The binder covers a largely helical patch of ribonuclease P protein subunit p14 from Pelobates fuscus, along with a neighbouring loop and strand. It is a 93-residue minibinder that approaches this surface with its first two helices. All structures and outcomes here are computed rather than measured, and real binding may differ.

Target sequence: MREQSNVPEPSSYERVVMKNFSEYHYMKIQLVFQEERIQLNAAQFKLLIVTALKTLHGEVGASFPLDLLKYDEKTLCAILRISSSGLVKLWTALTLLGQYQSRECAVRVIQTSPFLLALAGNSRELDLG

Starting binder: SGESLAARLERLRRWMQRFEDQIEDNENEESEEGYLSEEERDLQFQLKMYQLGFLERRLDELAEEGDDSEIIREYRRRLRRIRRRIRRHRAAQ

Predicted complex (target, then binder):
Amino acid sequence: MREQSNVPEPSSYERVVMKNFSEYHYMKIQLVFQEERIQLNAAQFKLLIVTALKTLHGEVGASFPLDLLKYDEKTLCAILRISSSGLVKLWTALTLLGQYQSRECAVRVIQTSPFLLALAGNSRELDLG
Amino acid sequence: SGESLAARLERLRRWMQRFEDQIEDNENEESEEGYLSEEERDLQFQLKMYQLGFLERRLDELAEEGDDSEIIREYRRRLRRIRRRIRRHRAAQ
């Protein structure tokens, strides 16, 4: 077999994520608007995230499992489950997300973990801000 | 689909701004929050470098489609400054 010395390797982040042997990662996030409070229900919140993913990565590049496990309409805080292979793509889309319906916004990624219990221990803090 | 070069450049500018804001927020949180392991610091560094690479690729695509302009050169300088900021922060940890 011929050696392929010029083939790029995956980033160190992607390699470490795969070594954790977890099928999923969990993210605790909060959507923040610059202006007055904007209300989104769970379906709208998920659509915002899915749209951001498709805007950055295209339809095929955004075709990994994504679940909204917990969502608080009052605080716009959520816990997402994402396939581990999609974590970096999701995180990038959230980082670059800056508008919803022409209103300035941002997503804070509060915590990530391959273990849901680590985020569940912090769930009580979602209401405290 | 028909989005102008100017609109795409403005979107890239907004993405760069969001990225810079997130980097600043992360740096402040890391200095104020509790201990991050060396492994966690490496993961965050690699994530930021991946995201920077994404923005660099988007700029390269726009440069290929349009004339080589001062705006594109300005954005390249901005991305280089972001790269140095990320690397400097990691080296200081």
């Amino acid at each position: 077999m011929r050696e392929q010395s010029n083939v790029p390797e995956p980033s160190s982040y992607e390699r470490v994520v795969m070594k954790n042997f977890s099928e999923y990662h969990y993210m605790k996030i909060q959507l923040v608007f610059q202006e007055e409070r904007i209300q989104l229900n769970a379906a709208q919140f998920k659509l915002l995230i899915v749209t951001a993913l498709k805007t950055l990565h295209g339809e095929v590049g955004a075709s990994f499992p994504l679940d909204l496990l917990k969502y608080d309409e009052k605080t716009l805080c959520a816990i997402l489950r994402i396939s581990s292979s999609g974590l970096v793509k999701l995180w990038t889309a959230l980082t670059l997300l800056g508008q919803y319906q022409s209103r300035e916004c941002a997503v804070r990624v509060i915590q990530t973990s391959p273990f849901l219990l680590a985020l569940a221990g912090n769930s009580r803090e979602l209401d405290l801000g | 689909s028909g989005e102008s070069l100017a609109a795409r450049l403005e979107r890239l500018r907004r993405w760069m701004q969001r990225f810079e804001d997130q980097i600043e927020d992360n740096e402040n949180e890391e200095s104020e929050e509790g201990y991050l392991s060396e492994e966690e610091r490496d993961l965050q560094f690699q994530l930021k470098m991946y995201q920077l690479g994404f923005l660099e690729r988007r700029l390269d695509e726009l440069a290929e489609e349009g004339d080589d302009s001062e705006i594109i050169r300005e954005y390249r300088r901005r991305l280089r400054r972001i790269r140095r900021r990320i690397r400097r922060h990691r080296a200081a940890q």

At the start, binder Trp15 (helix 1) and Phe54 (helix 2) rest against target Leu56 and Leu96, while binder Leu47, Tyr50 and Gln51 meet target Trp91, Val88 and Thr92, respectively. Each trial mutates the parent sequence, meaning the best binder so far, and is compared with it.

Trial 1. Do Arg14Glu and Gln46Leu weaken predicted binding?

Result: Yes, greatly. On helix 1, Glu14 reverses a charge and loses arginine's faint contact with target Gln99. On helix 2, Leu46 meets target Tyr13 instead of Ser12. The binder moves, and its Gln51 hydrogen bond switches from target Thr92 to Thr95. Both mutations are dropped.

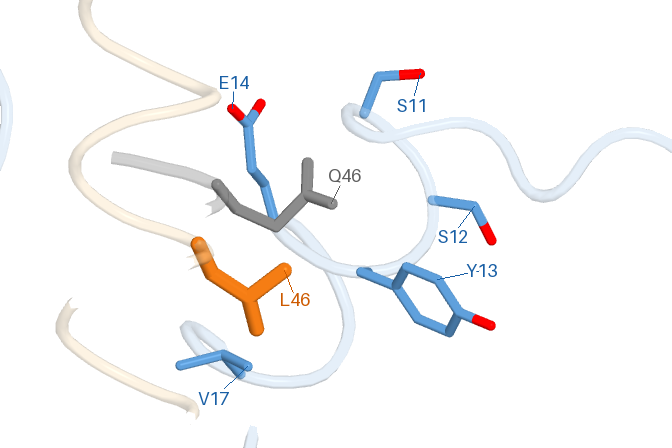
Gln46Leu near target Ser12 and Tyr13, with the old side chain gray, the new one orange and target residues blue. The close-ups each come from a single predicted structure, whose polar contacts are dashed; the text counts only contacts that most of the models share.

Trial 2. Estimate whether Arg18Lys with Phe54Leu improves, impairs or maintains binding.

Result: Likely improves. Lys18, on helix 1, keeps target Leu96 and Gly98, trading contact with Ala106 for a hydrogen bond to the Cys105 backbone. The smaller Leu54 keeps target Leu56 but leaves Leu96. Binder Trp15 now reaches target Thr55, and binder Arg58 bonds to the target's Leu56 backbone, suggesting closer seating. Both mutations enter the parent sequence.

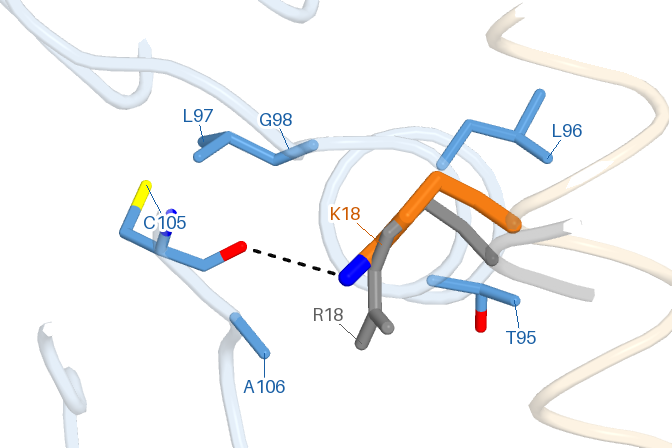
Arg18Lys beside target Leu96, Gly98 and Cys105.

Trial 3. Does the Tyr50Phe, Leu54Phe variant retain less predicted affinity than the parent sequence?

Result: Yes, far less. The two phenylalanines still touch target Val88 and Leu56, but binder Gln51 loses its hydrogen bond to target Thr92. The missing hydroxyl at 50 or the restored bulk at 54 could be responsible. Neither is kept.

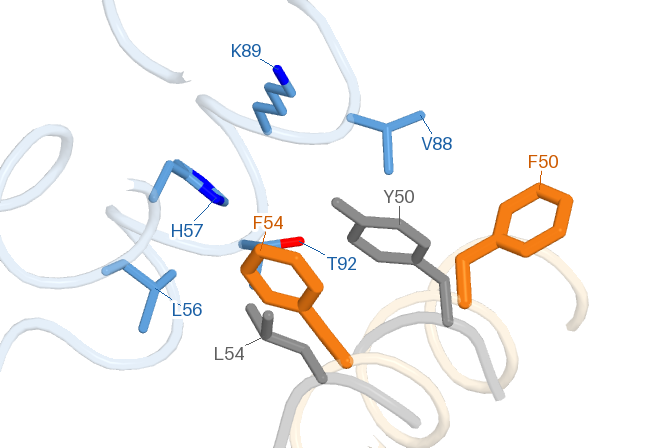
Tyr50Phe and Leu54Phe near target Val88 and Leu56.

Trial 4. Is the Arg14Met, Leu55Val variant predicted to bind more strongly?

Result: No, it appears comparable. Met14 gives up arginine's contact with target Gln99 and salt bridge to Glu104, and Val55, on helix 2, no longer grazes target Leu96. The binder repositions, losing some helix 1 contacts while its Phe19 gains target Thr95 and its Leu43 gains Leu87 and Trp91. These may offset the losses. The parent sequence stands.

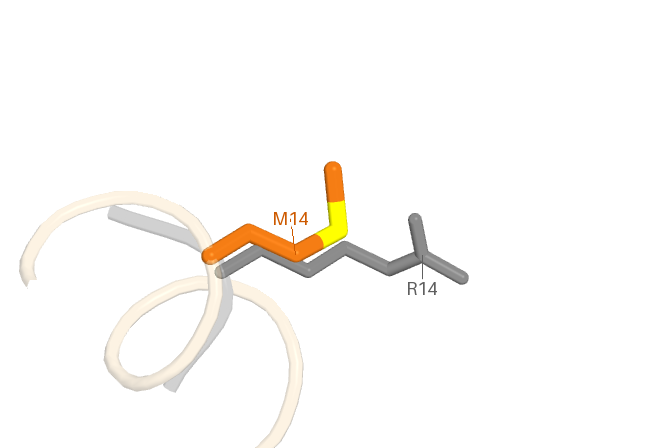
Arg14Met, with the earlier binder superimposed on the new pose.

Trial 5. Is Arg11His with Tyr50Trp harmful or helpful to modelled binding?

Result: Very harmful, apparently. The shorter His11, on helix 1, loses target Thr55. Trp50 adds target Thr92 to the existing Val88 contact, so a larger ring touching more of the target is no guarantee of a better design. Both are discarded.

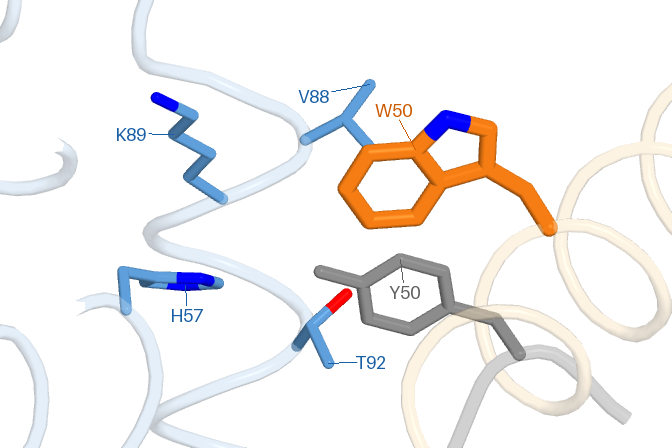
Tyr50Trp beside target Val88 and Thr92.

Trial 6. Do Tyr50Asn and Leu54Glu improve predicted binding?

Result: No, they make it much worse, and no reliable bound arrangement emerges. Tyr50 and Leu54 cover target Val88 and Leu56 in the parent sequence. A small amide and a carboxylate are probably poor partners for those hydrocarbon side chains, and neither is adopted.

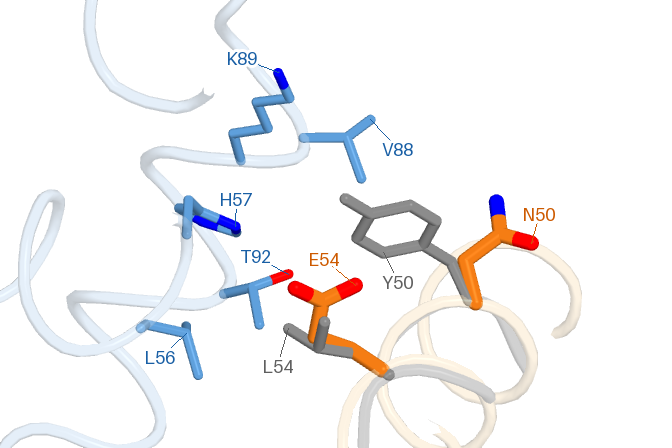
Tyr50Asn and Leu54Glu overlaid on the parent pose near target Val88 and Leu56.

Trial 7. Do Arg11Glu and Leu54Glu make this a weaker binder in the prediction?

Result: Yes, much weaker, with the binder's placement uncertain. Acids replace the side chains touching target Thr55 and Leu56. Burying a charge against leucine is costly, which may explain why both Glu54 variants fare badly. The pair is rejected.

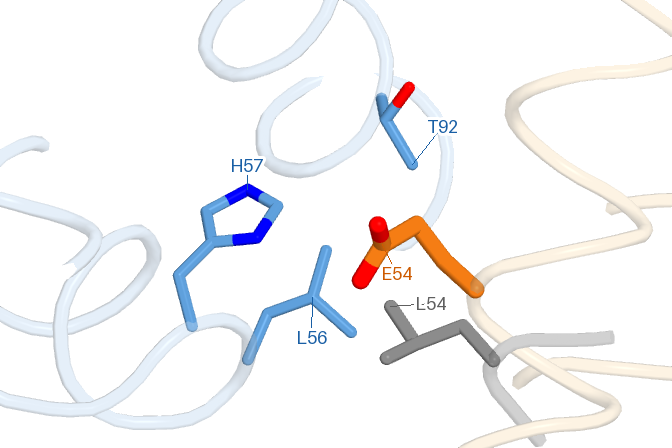
Leu54Glu near target Leu56, His57 and Thr92.

Trial 8. Estimate whether Arg11Glu with Lys18Leu improves, impairs or maintains binding.

Result: Likely impairs, severely. Glu11 loses target Thr55. Leu18 still lies against target Leu96 and Gly98, but has no amino group to bond with the Cys105 backbone. The binder shifts, also separating its Trp15 from target Thr55 and its Arg14 from target Glu104. Neither mutation stays.

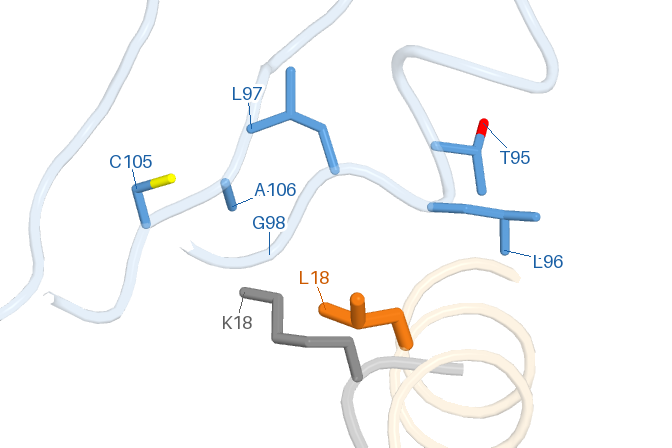
Lys18Leu beside target Leu96, Gly98 and Cys105.

Trial 9. Is the Arg14Tyr, Arg58Tyr variant expected to retain less affinity than the parent sequence?

Result: Yes, much less. Tyr14 exchanges the salt bridge to target Glu104 for contact with Gly98 and a hydrogen bond to Gln99. Tyr58, on helix 2, loses the bond to the target's Leu56 backbone, and binder Gln51 loses its bond to target Thr92. Since the Met14 variant manages without the salt bridge, position 58 may matter more. Both are set aside.

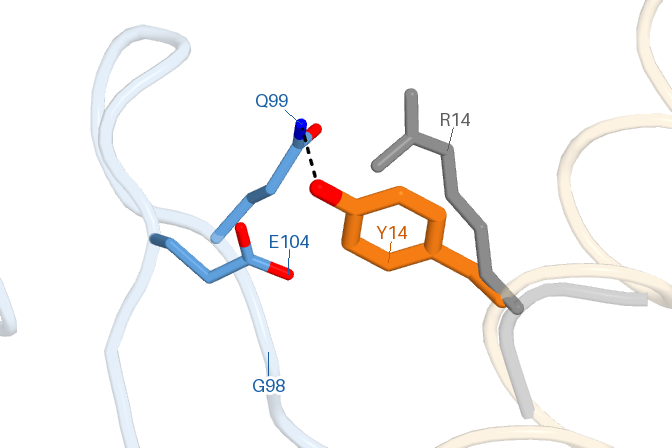
Arg14Tyr beside target Gly98, Gln99 and Glu104.

Trial 10. Is the Arg14Trp, Tyr50Phe variant predicted to bind more strongly?

Result: No, it appears far weaker and has no dependable placement. A bulky ring replaces the arginine paired with target Glu104, and the ring over target Val88 again loses its hydroxyl. The old contacts cannot tell us which matters, and the parent sequence is unchanged.

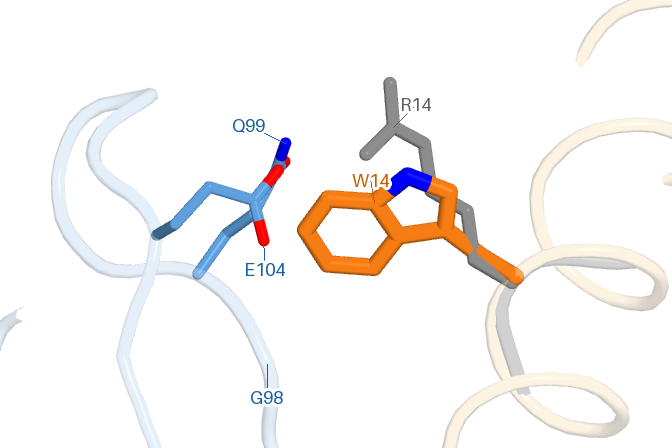
Arg14Trp overlaid on the parent pose near target Gln99 and Glu104.

Trial 11. Is Leu47Asn with Gln51Ala harmful or helpful to predicted binding?

Result: Helpful, apparently. On helix 2, Asn47 still meets target Trp91, and Ala51 touches target Thr92 without glutamine's hydrogen bond. Helix 1 gains contacts: binder Lys18 reaches target Leu97, Phe19 reaches target Thr95, and Gln22 bonds to that threonine's backbone. Less bulk on helix 2 may let helix 1 settle closer. Both mutations join the parent sequence.

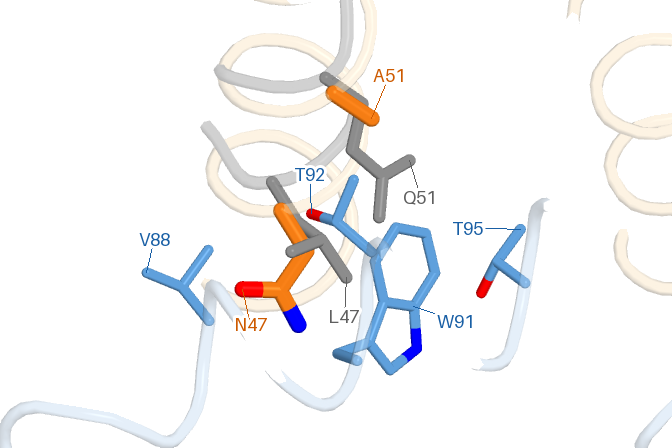
Leu47Asn and Gln51Ala facing target Trp91 and Thr92.

Trial 12. Do Lys18Glu and Tyr50Asn improve modelled binding?

Result: No, they make it far worse, leaving the complex unresolved. Glutamate cannot donate lysine's hydrogen bond to the target's Cys105 backbone, and asparagine is probably too small to span target Val88, Lys89 and Thr92 as tyrosine now does. Both are dropped.

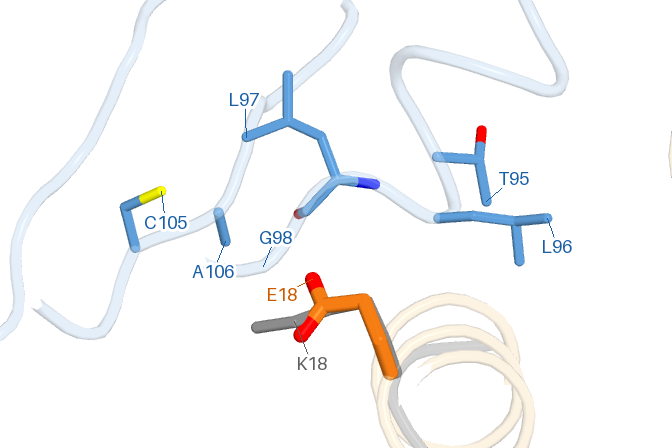
Lys18Glu overlaid on the parent pose near target Leu96, Leu97 and Cys105.

Trial 13. Do Gln22Arg and Ala51Tyr weaken predicted binding?

Result: Yes, greatly, and no convincing complex forms. Gln22 bonds to the backbone of target Thr95 and Val107, an arrangement the longer arginine may not reproduce. Tyrosine could also crowd target Thr92 where alanine fits. Neither is carried forward.

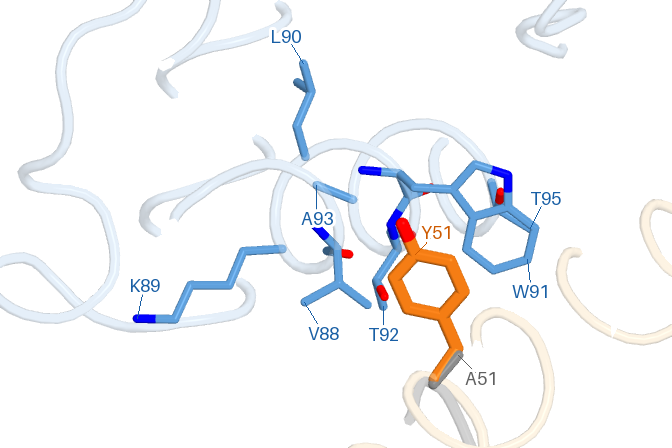
Ala51Tyr overlaid on the parent pose near target Trp91, Thr92 and Thr95.

Trial 14. Estimate whether Ala51Arg with Leu55Lys improves, impairs or maintains binding.

Result: Likely impairs, heavily, with no trustworthy pose. Two long, positive side chains replace nonpolar ones touching target Thr92 and Leu96, a patch that probably offers little to compensate buried charge. The pair is discarded.

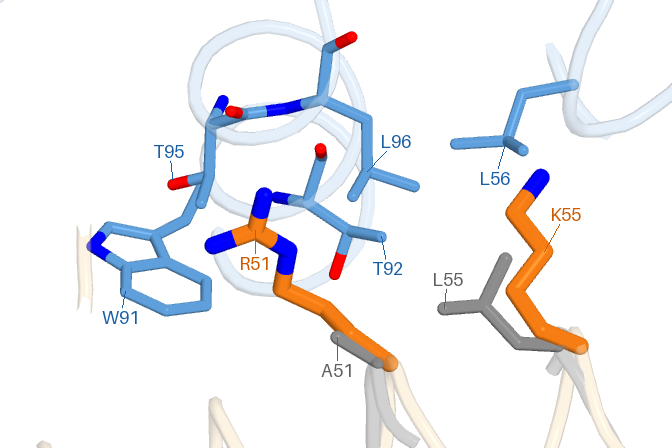
Ala51Arg and Leu55Lys overlaid on the parent pose near target Thr92 and Leu96.

Trial 15. Does the Trp15Leu, Gln22Arg variant retain less predicted affinity than the parent sequence?

Result: Yes, far less. Leu15 keeps target Leu96 but loses Thr55 and Leu56, which the broad indole ring also covers. Arg22 leans on target Trp91 and Thr95 without glutamine's backbone bonds. Binder Arg11 and Leu55 lose their contacts too. Neither mutation is kept.

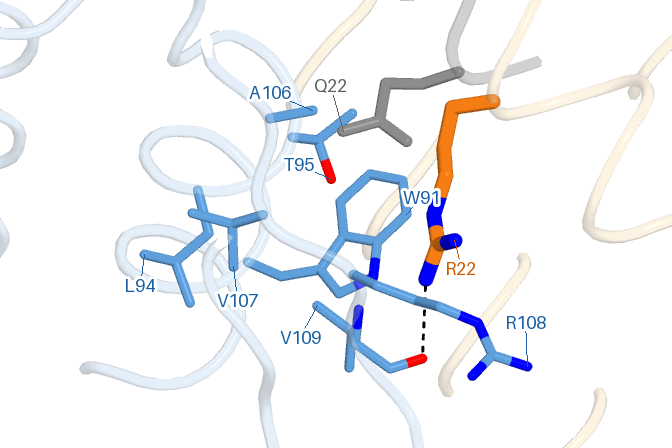
Gln22Arg near target Trp91, Thr95 and Val107.

Trial 16. Is the Trp15Phe, Ala51Leu variant predicted to bind more strongly?

Result: No, it appears weaker. Phe15, like leucine, holds only target Leu96. Leu51 spreads beyond target Thr92 to Trp91, Thr95 and Leu96, but the binder moves, and its Arg11 and Phe19 leave target Thr55 and Thr95. The added bulk may displace helix 1. The parent sequence remains.

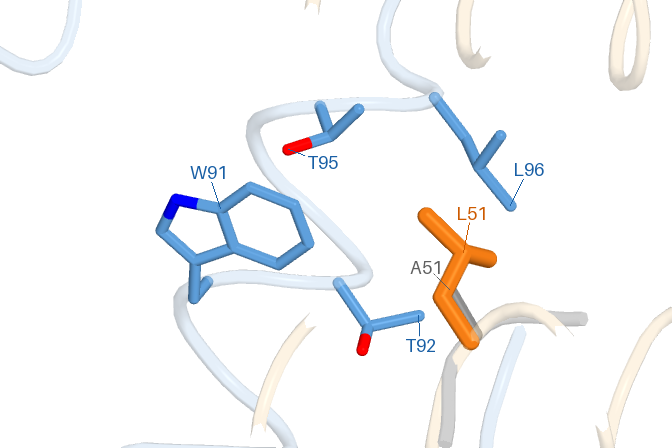
Ala51Leu among target Trp91, Thr92, Thr95 and Leu96.

Trial 17. Is Asn47Asp with Leu55Thr harmful or helpful to predicted binding?

Result: Strongly harmful, apparently, and where the binder sits is unclear. Aspartate puts a negative charge by target Trp91, while threonine offers target Leu96 a shorter, more polar partner. The earlier tolerance of Val55 suggests that polarity or charge matters more than lost reach. Both are rejected.

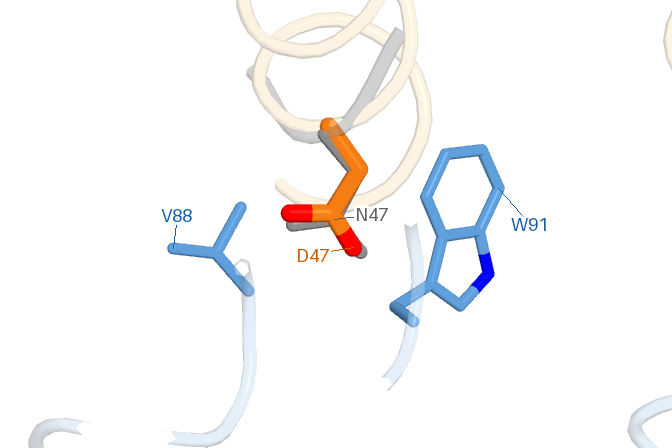
Asn47Asp overlaid on the parent pose near target Val88 and Trp91.

Trial 18. Do Gln22Leu and Asn47Leu improve predicted binding?

Result: No, they make it much worse. Leu22 touches target Trp91 and Thr95 but cannot hydrogen bond through its side chain. Leu47 adds target Val88 to Trp91, while binder Phe19 loses target Thr95. Extra nonpolar contact seems a poor exchange for glutamine's backbone bonds, and neither mutation stays.

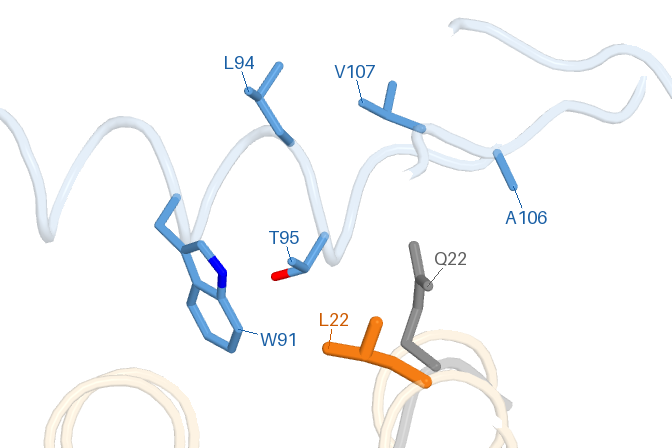
Gln22Leu near target Trp91, Thr95 and Val107.

Trial 19. Do Gln22Leu and Arg58Trp make this a weaker binder in the prediction?

Result: Yes, much weaker, with no well-defined complex. The pair removes the side chains that bond to the target backbone at Thr95, Val107 and Leu56, plausibly loosening both helices. Both are dropped.

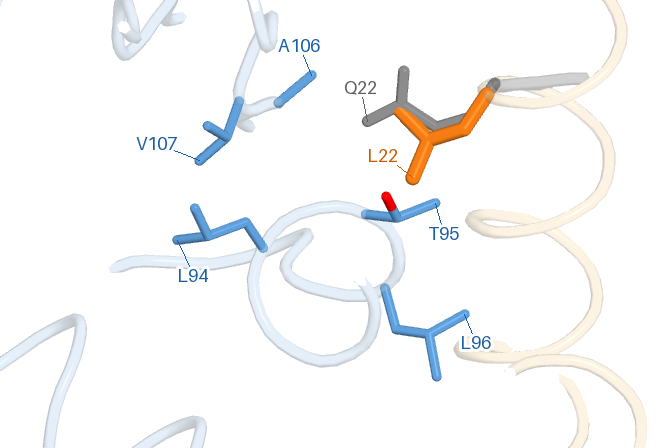
Gln22Leu overlaid on the parent pose near target Thr95 and Val107.

The best design is the one from trial 11, carrying Arg18Lys, Leu47Asn, Gln51Ala and Phe54Leu. Its interface is confidently modelled, and it is predicted to bind far better than the start.

Final binder: SGESLAARLERLRRWMQKFEDQIEDNENEESEEGYLSEEERDLQFQNKMYALGLLERRLDELAEEGDDSEIIREYRRRLRRIRRRIRRHRAAQ

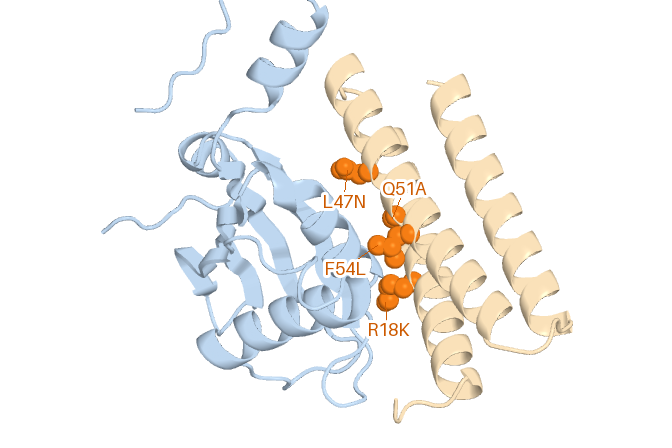
The final complex, with the target pale blue, the binder pale orange and side chains that differ from the start as orange spheres.

Because mutations come in pairs, individual preferences are inferences. The predictions favor a nonpolar centre: binder Trp15 spanning target Thr55, Leu56 and Leu96, supported by Phe19, Leu54 and Leu55, with Tyr50 across target Val88, Lys89 and Thr92. They also favor a small side chain at binder position 51 and a neutral asparagine at 47, facing target Thr92 and Trp91.

Around that centre, they favor hydrogen bonds to the target backbone, from binder Lys18 to Cys105, Gln22 to Thr95 and Val107, and Arg58 to Leu56. Binder Arg11 rests on target Thr55, while binder Glu29 and Glu39 form salt bridges with target Arg108 and Lys19, which no trial tests. The changes to avoid, by these predictions, are charge at binder positions 47, 51, 54 and 55, bulk at 51, a smaller side chain at 15, replacing Tyr50, and trading backbone hydrogen bonds for nonpolar contact.